Minibinder variants against a Bdellovibrio thioesterase

The target is a thioesterase from Bdellovibrio, represented by this sequence: MNLLFRLLHVLLFSRFRSRVGIMDECATPFRVWPTDLDVLRHMNNGIYLSLQDLARTDYMIRAQAAGAIASEGWYPVVASETIRFRRSLKVFQKFHLHTRLITWDDKYLYLEHKFTSRGDLIAIGMIRARFLSKKGGTVTPAELMKAVGENLTAPAMPEYLQSWINADQGQSKAAGV

The starting minibinder is: DSPEKTHTVEEAREEAKLEARMILSYIEAGDTSEDLKEAVEDHLAWVKLFKKASKGKKSFTLMIIERE

Modelled complex:
């Protein structure tokens, strides 16, 4: 897998893109390469999620959060994610992957990703994520905000996001986990 | 998989060569799309930045996101 090369590719251009506020939408440019396609010439579903990981890294750098996070020995993990597909991408087609912090609670951060190309919505998803410490334990969103120099109040939790959280919990209950 | 990964300059150069080979295979197949033409331009621009960024280095350290 060339995921690390894709990240290097993104990061070399990232220094030329403007800073973003932590609540601003961050757009990361990508291009479809033949190696992103399966034998049926459709993008592998896992590639979308992998590109979201790269876009969140770009976002953290441009939001000026990555340095503080790294110095604390913290790293991001994804707890749950969704994706809905709307349109196909063709080989070599350019697109933008948008990252937006929706809100947070006492444990998790919630982000939206959108894939767009030439004004069309390609795909959309939600991310439930948190930070862990290399020394063990979890990092609360409040600790994260303090470390990155932000004193923002979390926006109200949208009903659609709460419904997704409830559905995840309901599935765990039904499965006995 | 650790949250930090090392990508050698040699590995990155080989991936950039793979990009070039993919572009050439489509050119040889007769593709004249604007998307392919833009891909060529972006590839060349990236190669210039890569040459500058890799000068005097053996590797890059990169952070990736993990799954619980």
């Amino acid at each position: 897998m060339n995921l690390l090369f894709r990240l290097l590719h993104v990061l070399l251009f990232s220094r030329f893109r403007s800073r973003v506020g932590i609540m601003d939408e961050c757009a990361t440019p990508f291009r479809v390469w033949p190696t992103d396609l399966d034998v049926l010439r459709h993008m592998n579903n896992g590639i979308y999620l992998s590109l979201q990981d790269l876009a969140r890294t770009d976002y953290m750098i441009r939001a000026q959060a990555a340095g503080a996070i790294a110095s604390e020995g913290w790293y991001p993990v994804v707890a749950s994610e969704t994706i809905r597909f709307r349109r196909s991408l063709k080989v070599f087609q350019k697109f933008h992957l948008h990252t937006r912090l929706i809100t947070w609670d006492d444990k998790y951060l919630y982000l939206e990703h959108k894939f767009t190309s030439r004004g069309d919505l390609i795909a959309i998803g939600m991310i439930r994520a948190r930070f862990l410490s290399k020394k063990g334990g979890t990092v609360t969103p409040a600790e994260l905000m303090k470390a990155v120099g932000e004193n923002l109040t979390a926006p109200a939790m949208p009903e659609y996001l709460q419904s997704w959280i409830n559905a995840d919990q309901g599935q765990s209950k039904a499965a006995g986990v | 998989d650790s949250p930090e990964k090392t990508h050698t300059v040699e590995e990155a150069r080989e991936e950039a060569k793979l990009e070039a080979r993919m572009i050439l295979s489509y050119i040889e197949a007769g593709d004249t799309s604007e998307d392919l033409k833009e891909a060529v331009e972006d590839h060349l621009a990236w190669v210039k930045l890569f040459k500058k960024a890799s000068k005097g280095k053996k590797s890059f350290t990169l952070m990736i996101i993990e799954r619980e």

All structures and effects on binding described here are computed predictions, not measurements.

Problem: Rate Ile65Trp, in the starting binder's third strand, for its predicted effect on binding.

Solution: Beneficial, most likely. Ile65 rests against target Asp53 and Pro76. Tryptophan keeps both, reaches target Arg56, Met60 and Val78, and hydrogen bonds to Thr57. Its broad ring probably fills space that isoleucine leaves empty, while the ring NH offers a polar group that isoleucine lacks. This variant becomes the template, the best design so far, on which further mutations are made and judged.

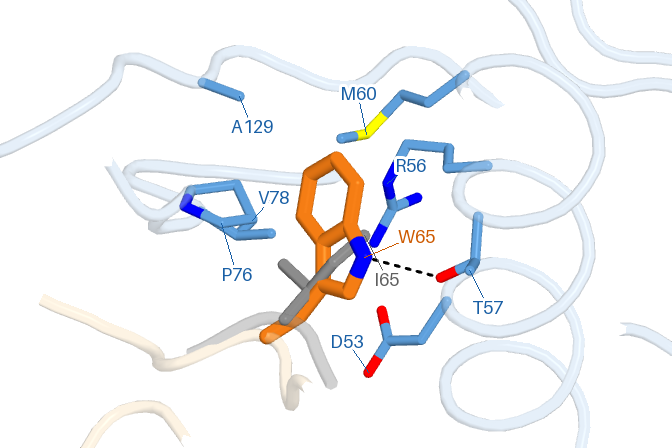
Ile65Trp, with the old side chain in gray, the new one in orange, and target residues including Asp53, Arg56, Thr57, Met60 and Pro76 in blue. Each close-up shows one of several predicted models, with close polar atoms joined by dashes; the text counts only contacts that most of the models share.

Problem: Is Glu15Asp, in the binder's first helix, expected to cost us anything in binding?

Solution: No cost; predicted binding holds. The shorter aspartate gives up target Asn2 and a hydrogen bond to the Phe5 backbone, but still touches Leu4 and Phe5 and bonds to the Leu4 backbone. Either acid seems to serve, and the template keeps Glu15.

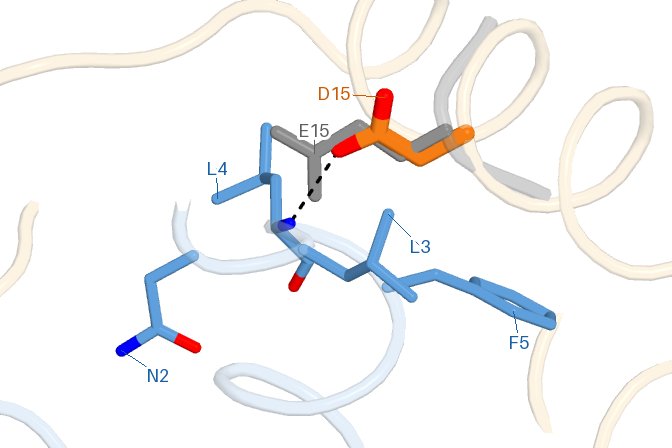
Glu15Asp beside target Asn2, Leu3, Leu4 and Phe5.

Problem: Tell me whether the Glu15Lys/Glu38Asp variant gains or loses predicted affinity.

Solution: It loses predicted affinity by a large margin. Lys15 retains only target Phe5, without glutamate's hydrogen bonds to the target backbone. In the binder's second helix, Asp38 trades a salt bridge to target Arg31 for a backbone hydrogen bond. A positive charge may be unwelcome near the start of a target helix, where exposed NH groups favor acids, but the mutations' effects cannot be separated. Neither is kept.

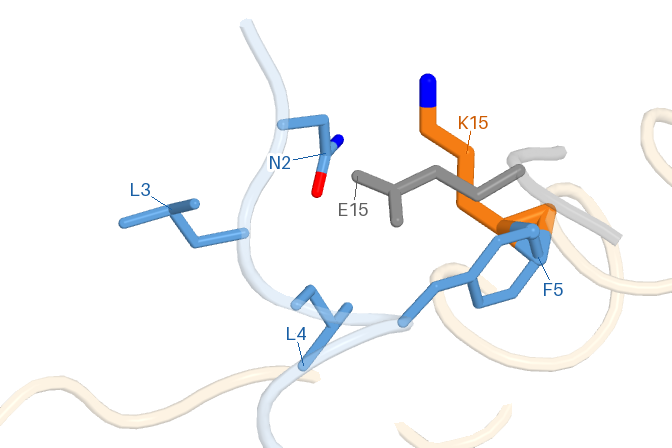
Glu15Lys beside target Asn2, Leu3, Leu4 and Phe5.

Problem: What happens to modelled binding if we go with Leu62Ala/Glu68Asp?

Solution: It is predicted to weaken. Leu62, in the binder's second strand, lies against target Leu7 and Leu8. The binder's terminal Glu68 touches target Val77 and Ala79, pairs with the Val78 backbone and forms a salt bridge with Arg130. Neither replacement holds a lasting contact, and the binder shifts on the target. Lost reach at either position could be responsible. The template stands.

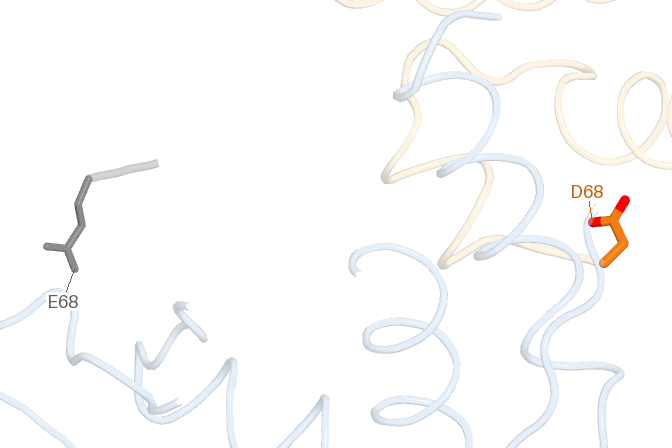
Glu68Asp, with the old binder overlaid on the new pose and no target residue near enough to draw.

Problem: How would you rate His7Met, in the binder's first strand, for predicted binding?

Solution: Beneficial, by the prediction. In the template, His7 touches only target Leu4, whereas methionine touches Phe5 too. A side chain less polar than histidine probably suits this hydrophobic patch. Nearby, binder Glu15 moves a hydrogen bond from the backbone of target Leu4 to that of Asn2. Met7 joins Trp65 in the template.

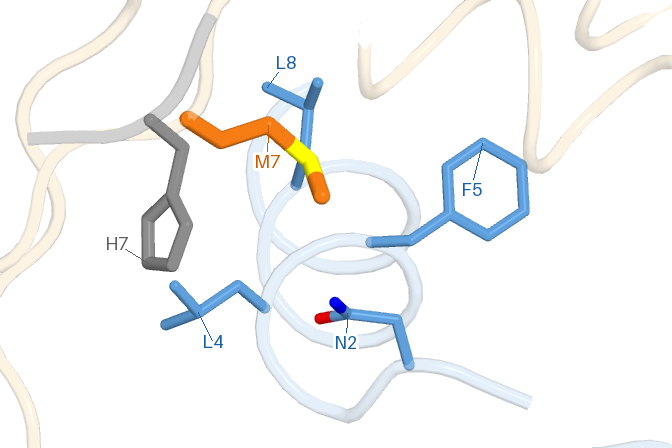
His7Met with target Asn2, Leu4, Phe5 and Leu8.

Problem: Does Glu38Arg/Leu62Met cost us any predicted binding?

Solution: No, binding is expected to hold. Arg38 loses the salt bridge to target Arg31 and scarcely meets that residue. Met62 preserves leucine's contacts with target Leu4, Leu7 and Leu8 and adds Leu11. Either the salt bridge matters little or the extra packing offsets its loss. The template is unchanged.

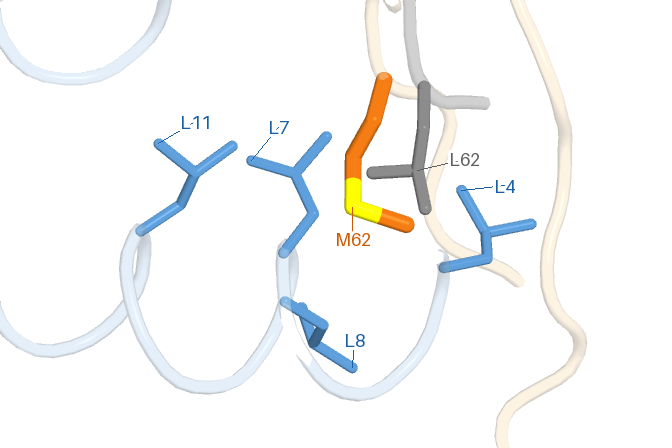
Leu62Met with target Leu4, Leu7, Leu8 and Leu11.

Problem: Tell me whether Leu49Ile, in the binder's second helix, raises or lowers predicted affinity.

Solution: Neither; computed affinity is about the same. Both isomers sit against target Leu12, Phe13 and Phe16, so this oily surface appears indifferent to where the side chain branches. Leu49 stays.

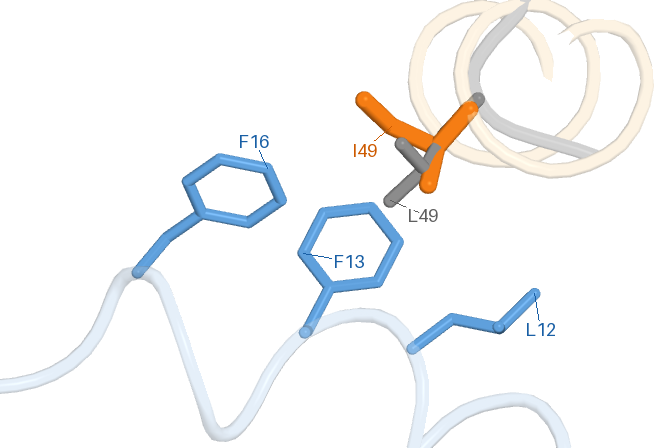
Leu49Ile with target Leu12, Phe13 and Phe16.

Problem: What is expected to happen to binding with Ile23Phe/Arg67Val?

Solution: Modelled binding gets weaker. In the binder's first helix, position 23 switches from target Trp33 to Phe92. In its third strand, Arg67 lies against target Val78 and forms salt bridges with Asp53 and Glu81, despite the like charge of Arg56 nearby. Valine only grazes target Val77 and Val78. Losing the charge pairing is a plausible cause, though Phe23 may contribute. Both mutations are dropped.

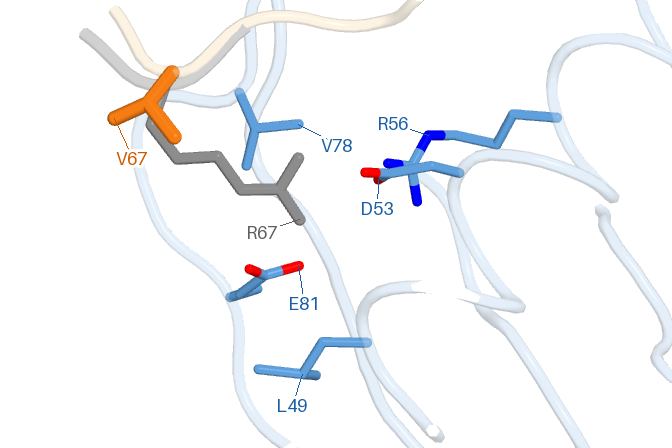
Arg67Val with target residues including Asp53, Arg56, Val78 and Glu81.

Problem: Rate Met7Tyr/Asp35Val as a modification to predicted binding.

Solution: Neutral, most likely. Tyrosine covers target Leu4 and Phe5 as methionine does, and extends to Leu8. Val35, in the binder's second helix, stays against target Phe92 but cannot make aspartate's salt bridge with Arg118. Both changes may be harmless, or a gain and a loss may cancel. The template takes neither.

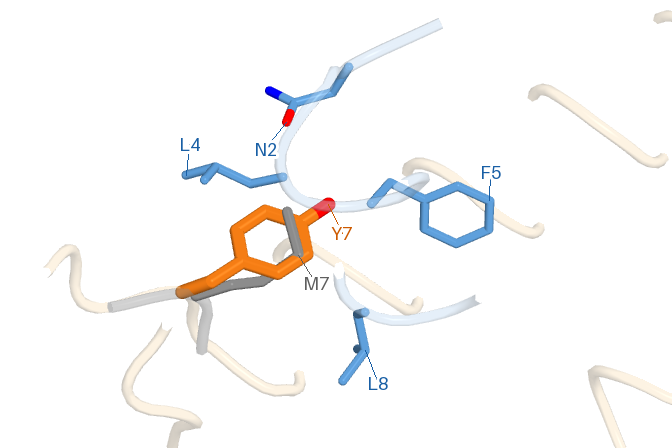
Met7Tyr with target Asn2, Leu4, Phe5 and Leu8.

Problem: Does Ala39Trp, in the binder's second helix, cost anything in modelled binding?

Solution: Yes, predicted binding falls. Alanine touches only target Phe92, while tryptophan also meets Arg31, Trp33 and Pro34. However, binder Ile23 loses target Trp33, and binder Glu15 and Glu19 lose interactions at the target's N-terminus. The bulky ring may win its contacts by displacing its neighbors. Ala39 stays.

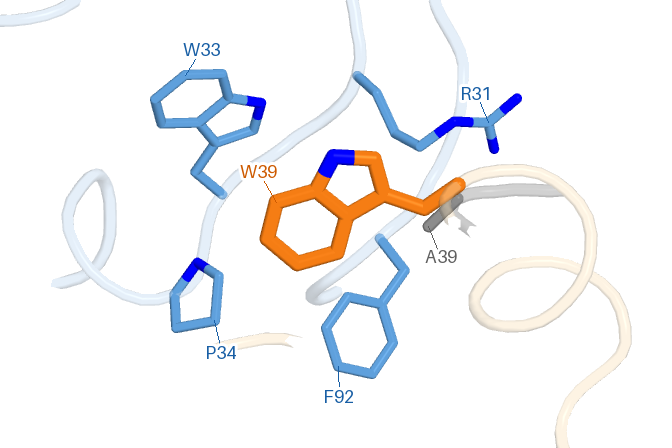
Ala39Trp with target Arg31, Trp33, Pro34 and Phe92.

Problem: Tell me whether the Tyr26Arg variant is predicted to gain or lose affinity.

Solution: It loses predicted affinity. Tyr26, in the binder's first helix, spans target Pro34, Val91 and Phe92, and arginine keeps only Phe92. A flat aromatic ring probably fits this nonpolar patch better than a flexible, charged chain. The template keeps Tyr26.

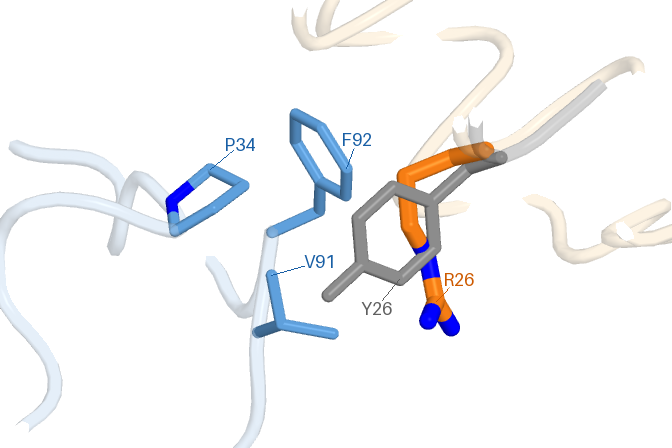
Tyr26Arg with target Pro34, Val91 and Phe92.

Problem: What happens to predicted binding if we go with Ala53Leu, in the binder's second helix?

Solution: Nothing really; the prediction is roughly unchanged. Alanine already touches target Leu12, and leucine finds no further partner, so the extra bulk seems to add little. Ala53 stays.

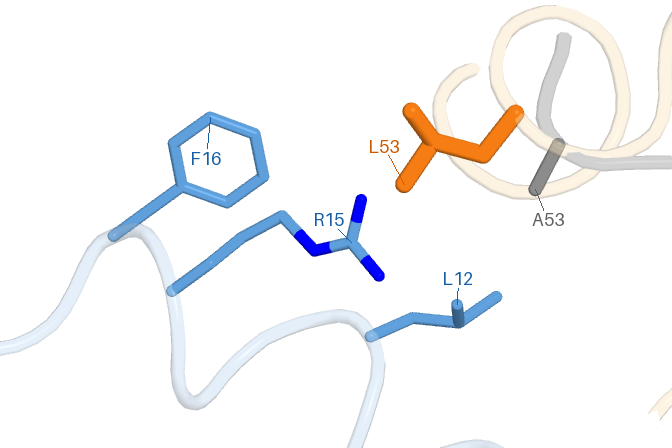
Ala53Leu with target Leu12, Arg15 and Phe16.

Problem: Rate Ala16Leu/Glu66Leu for its expected effect on binding.

Solution: Beneficial, by the prediction. Leu16, in the binder's first helix, touches target Phe5 as alanine does. Leu66, in the third strand, preserves the backbone hydrogen bonds with target Pro76 and Val78 and adds side-chain contact with Tyr75. Binder Trp46 also picks up target Leu8 and Leu12. Each leucine may bury more surface against an aromatic ring, but neither can be credited alone. Both enter the template.

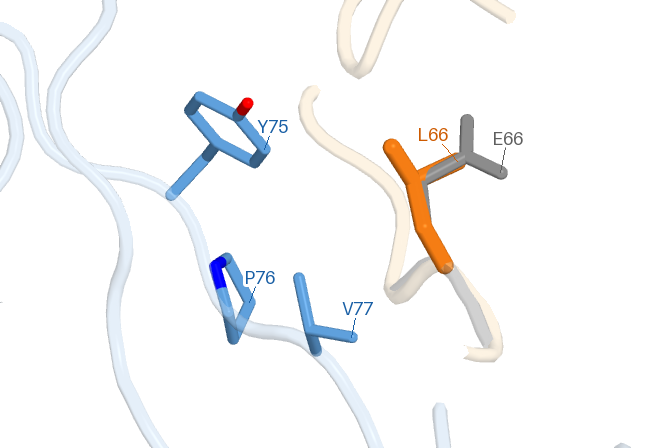
Glu66Leu with target Tyr75, Pro76 and Val77.

Problem: Is Leu36Trp/Trp65Leu predicted to cost us any binding?

Solution: Yes, the predicted loss is large. Position 36, in the binder's second helix, touches target Phe92 with either side chain. Leu65 keeps only target Asp53 and Pro76, giving up Arg56, Met60, Val78 and the Thr57 hydrogen bond, and binder Leu66 loses its backbone bond to target Pro76. Given the Ile65Trp result, removing that ring is the likelier cause, though Trp36 may share in it. Neither mutation is kept.

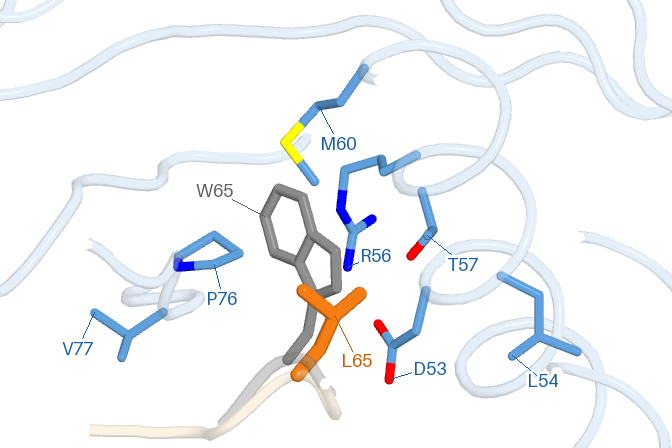
Trp65Leu with target residues including Asp53, Arg56, Thr57, Met60 and Pro76.

Problem: Tell me whether the Leu49Ile/Ile64Val variant gains or loses modelled affinity.

Solution: Neither; predicted affinity is essentially unchanged. Ile49 again matches leucine's contacts with target Leu12, Phe13 and Phe16. Position 64, in a binder loop, only brushes target Leu4, Leu7 and Pro76 before and after, which may be why trimming it is tolerated. The template stands.

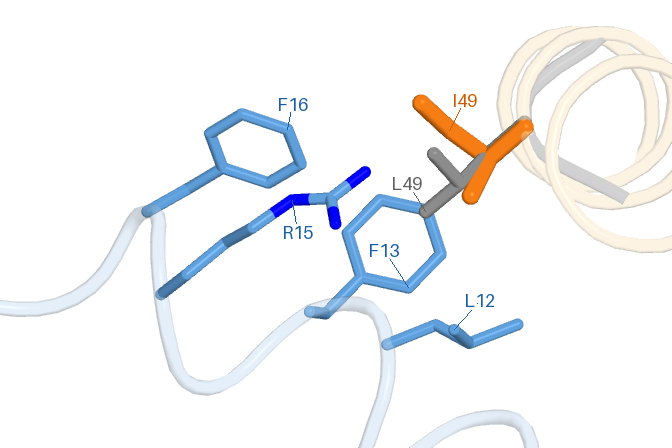
Leu49Ile with target Leu12, Phe13, Arg15 and Phe16.

The best design overall is His7Met/Ala16Leu/Ile65Trp/Glu66Leu, which has a confidently modelled interface and is predicted to bind far better than the start. Its sequence is: DSPEKTMTVEEAREELKLEARMILSYIEAGDTSEDLKEAVEDHLAWVKLFKKASKGKKSFTLMIWLRE

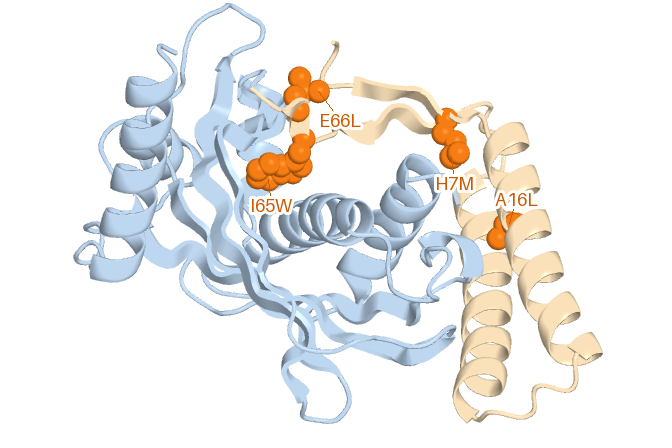
The final complex, with the target in pale blue, the binder in pale orange and the side chains that differ from the start as orange spheres.

The predictions favor a binder whose residues 66 and 68 pair backbone to backbone with the target strand at Pro76 and Val78. Tryptophan at binder position 65 is the best-supported choice, bridging that strand and the target helix around Thr57. Beside it, the favored design has Leu66 on target Tyr75, Arg67 paired with target Asp53 and Glu81, and Glu68 with target Arg130, although the evidence for these comes from paired mutations.

Along the target's N-terminal helix, the predictions favor hydrophobic cover: methionine or perhaps tyrosine at binder position 7, leucine at 16, leucine or isoleucine at 49, and leucine or methionine at 62, alongside the unvaried Trp46. An acid at 15 suits the start of that helix. Around target Pro34 and Phe92, they favor an aromatic ring at binder position 26 and a small residue at 39.

The substitutions to avoid, by these predictions, are a smaller aliphatic residue at 65, arginine at 26 and tryptophan at 39. With less certainty, the same goes for lysine at 15 and shortened side chains at 62, 67 and 68.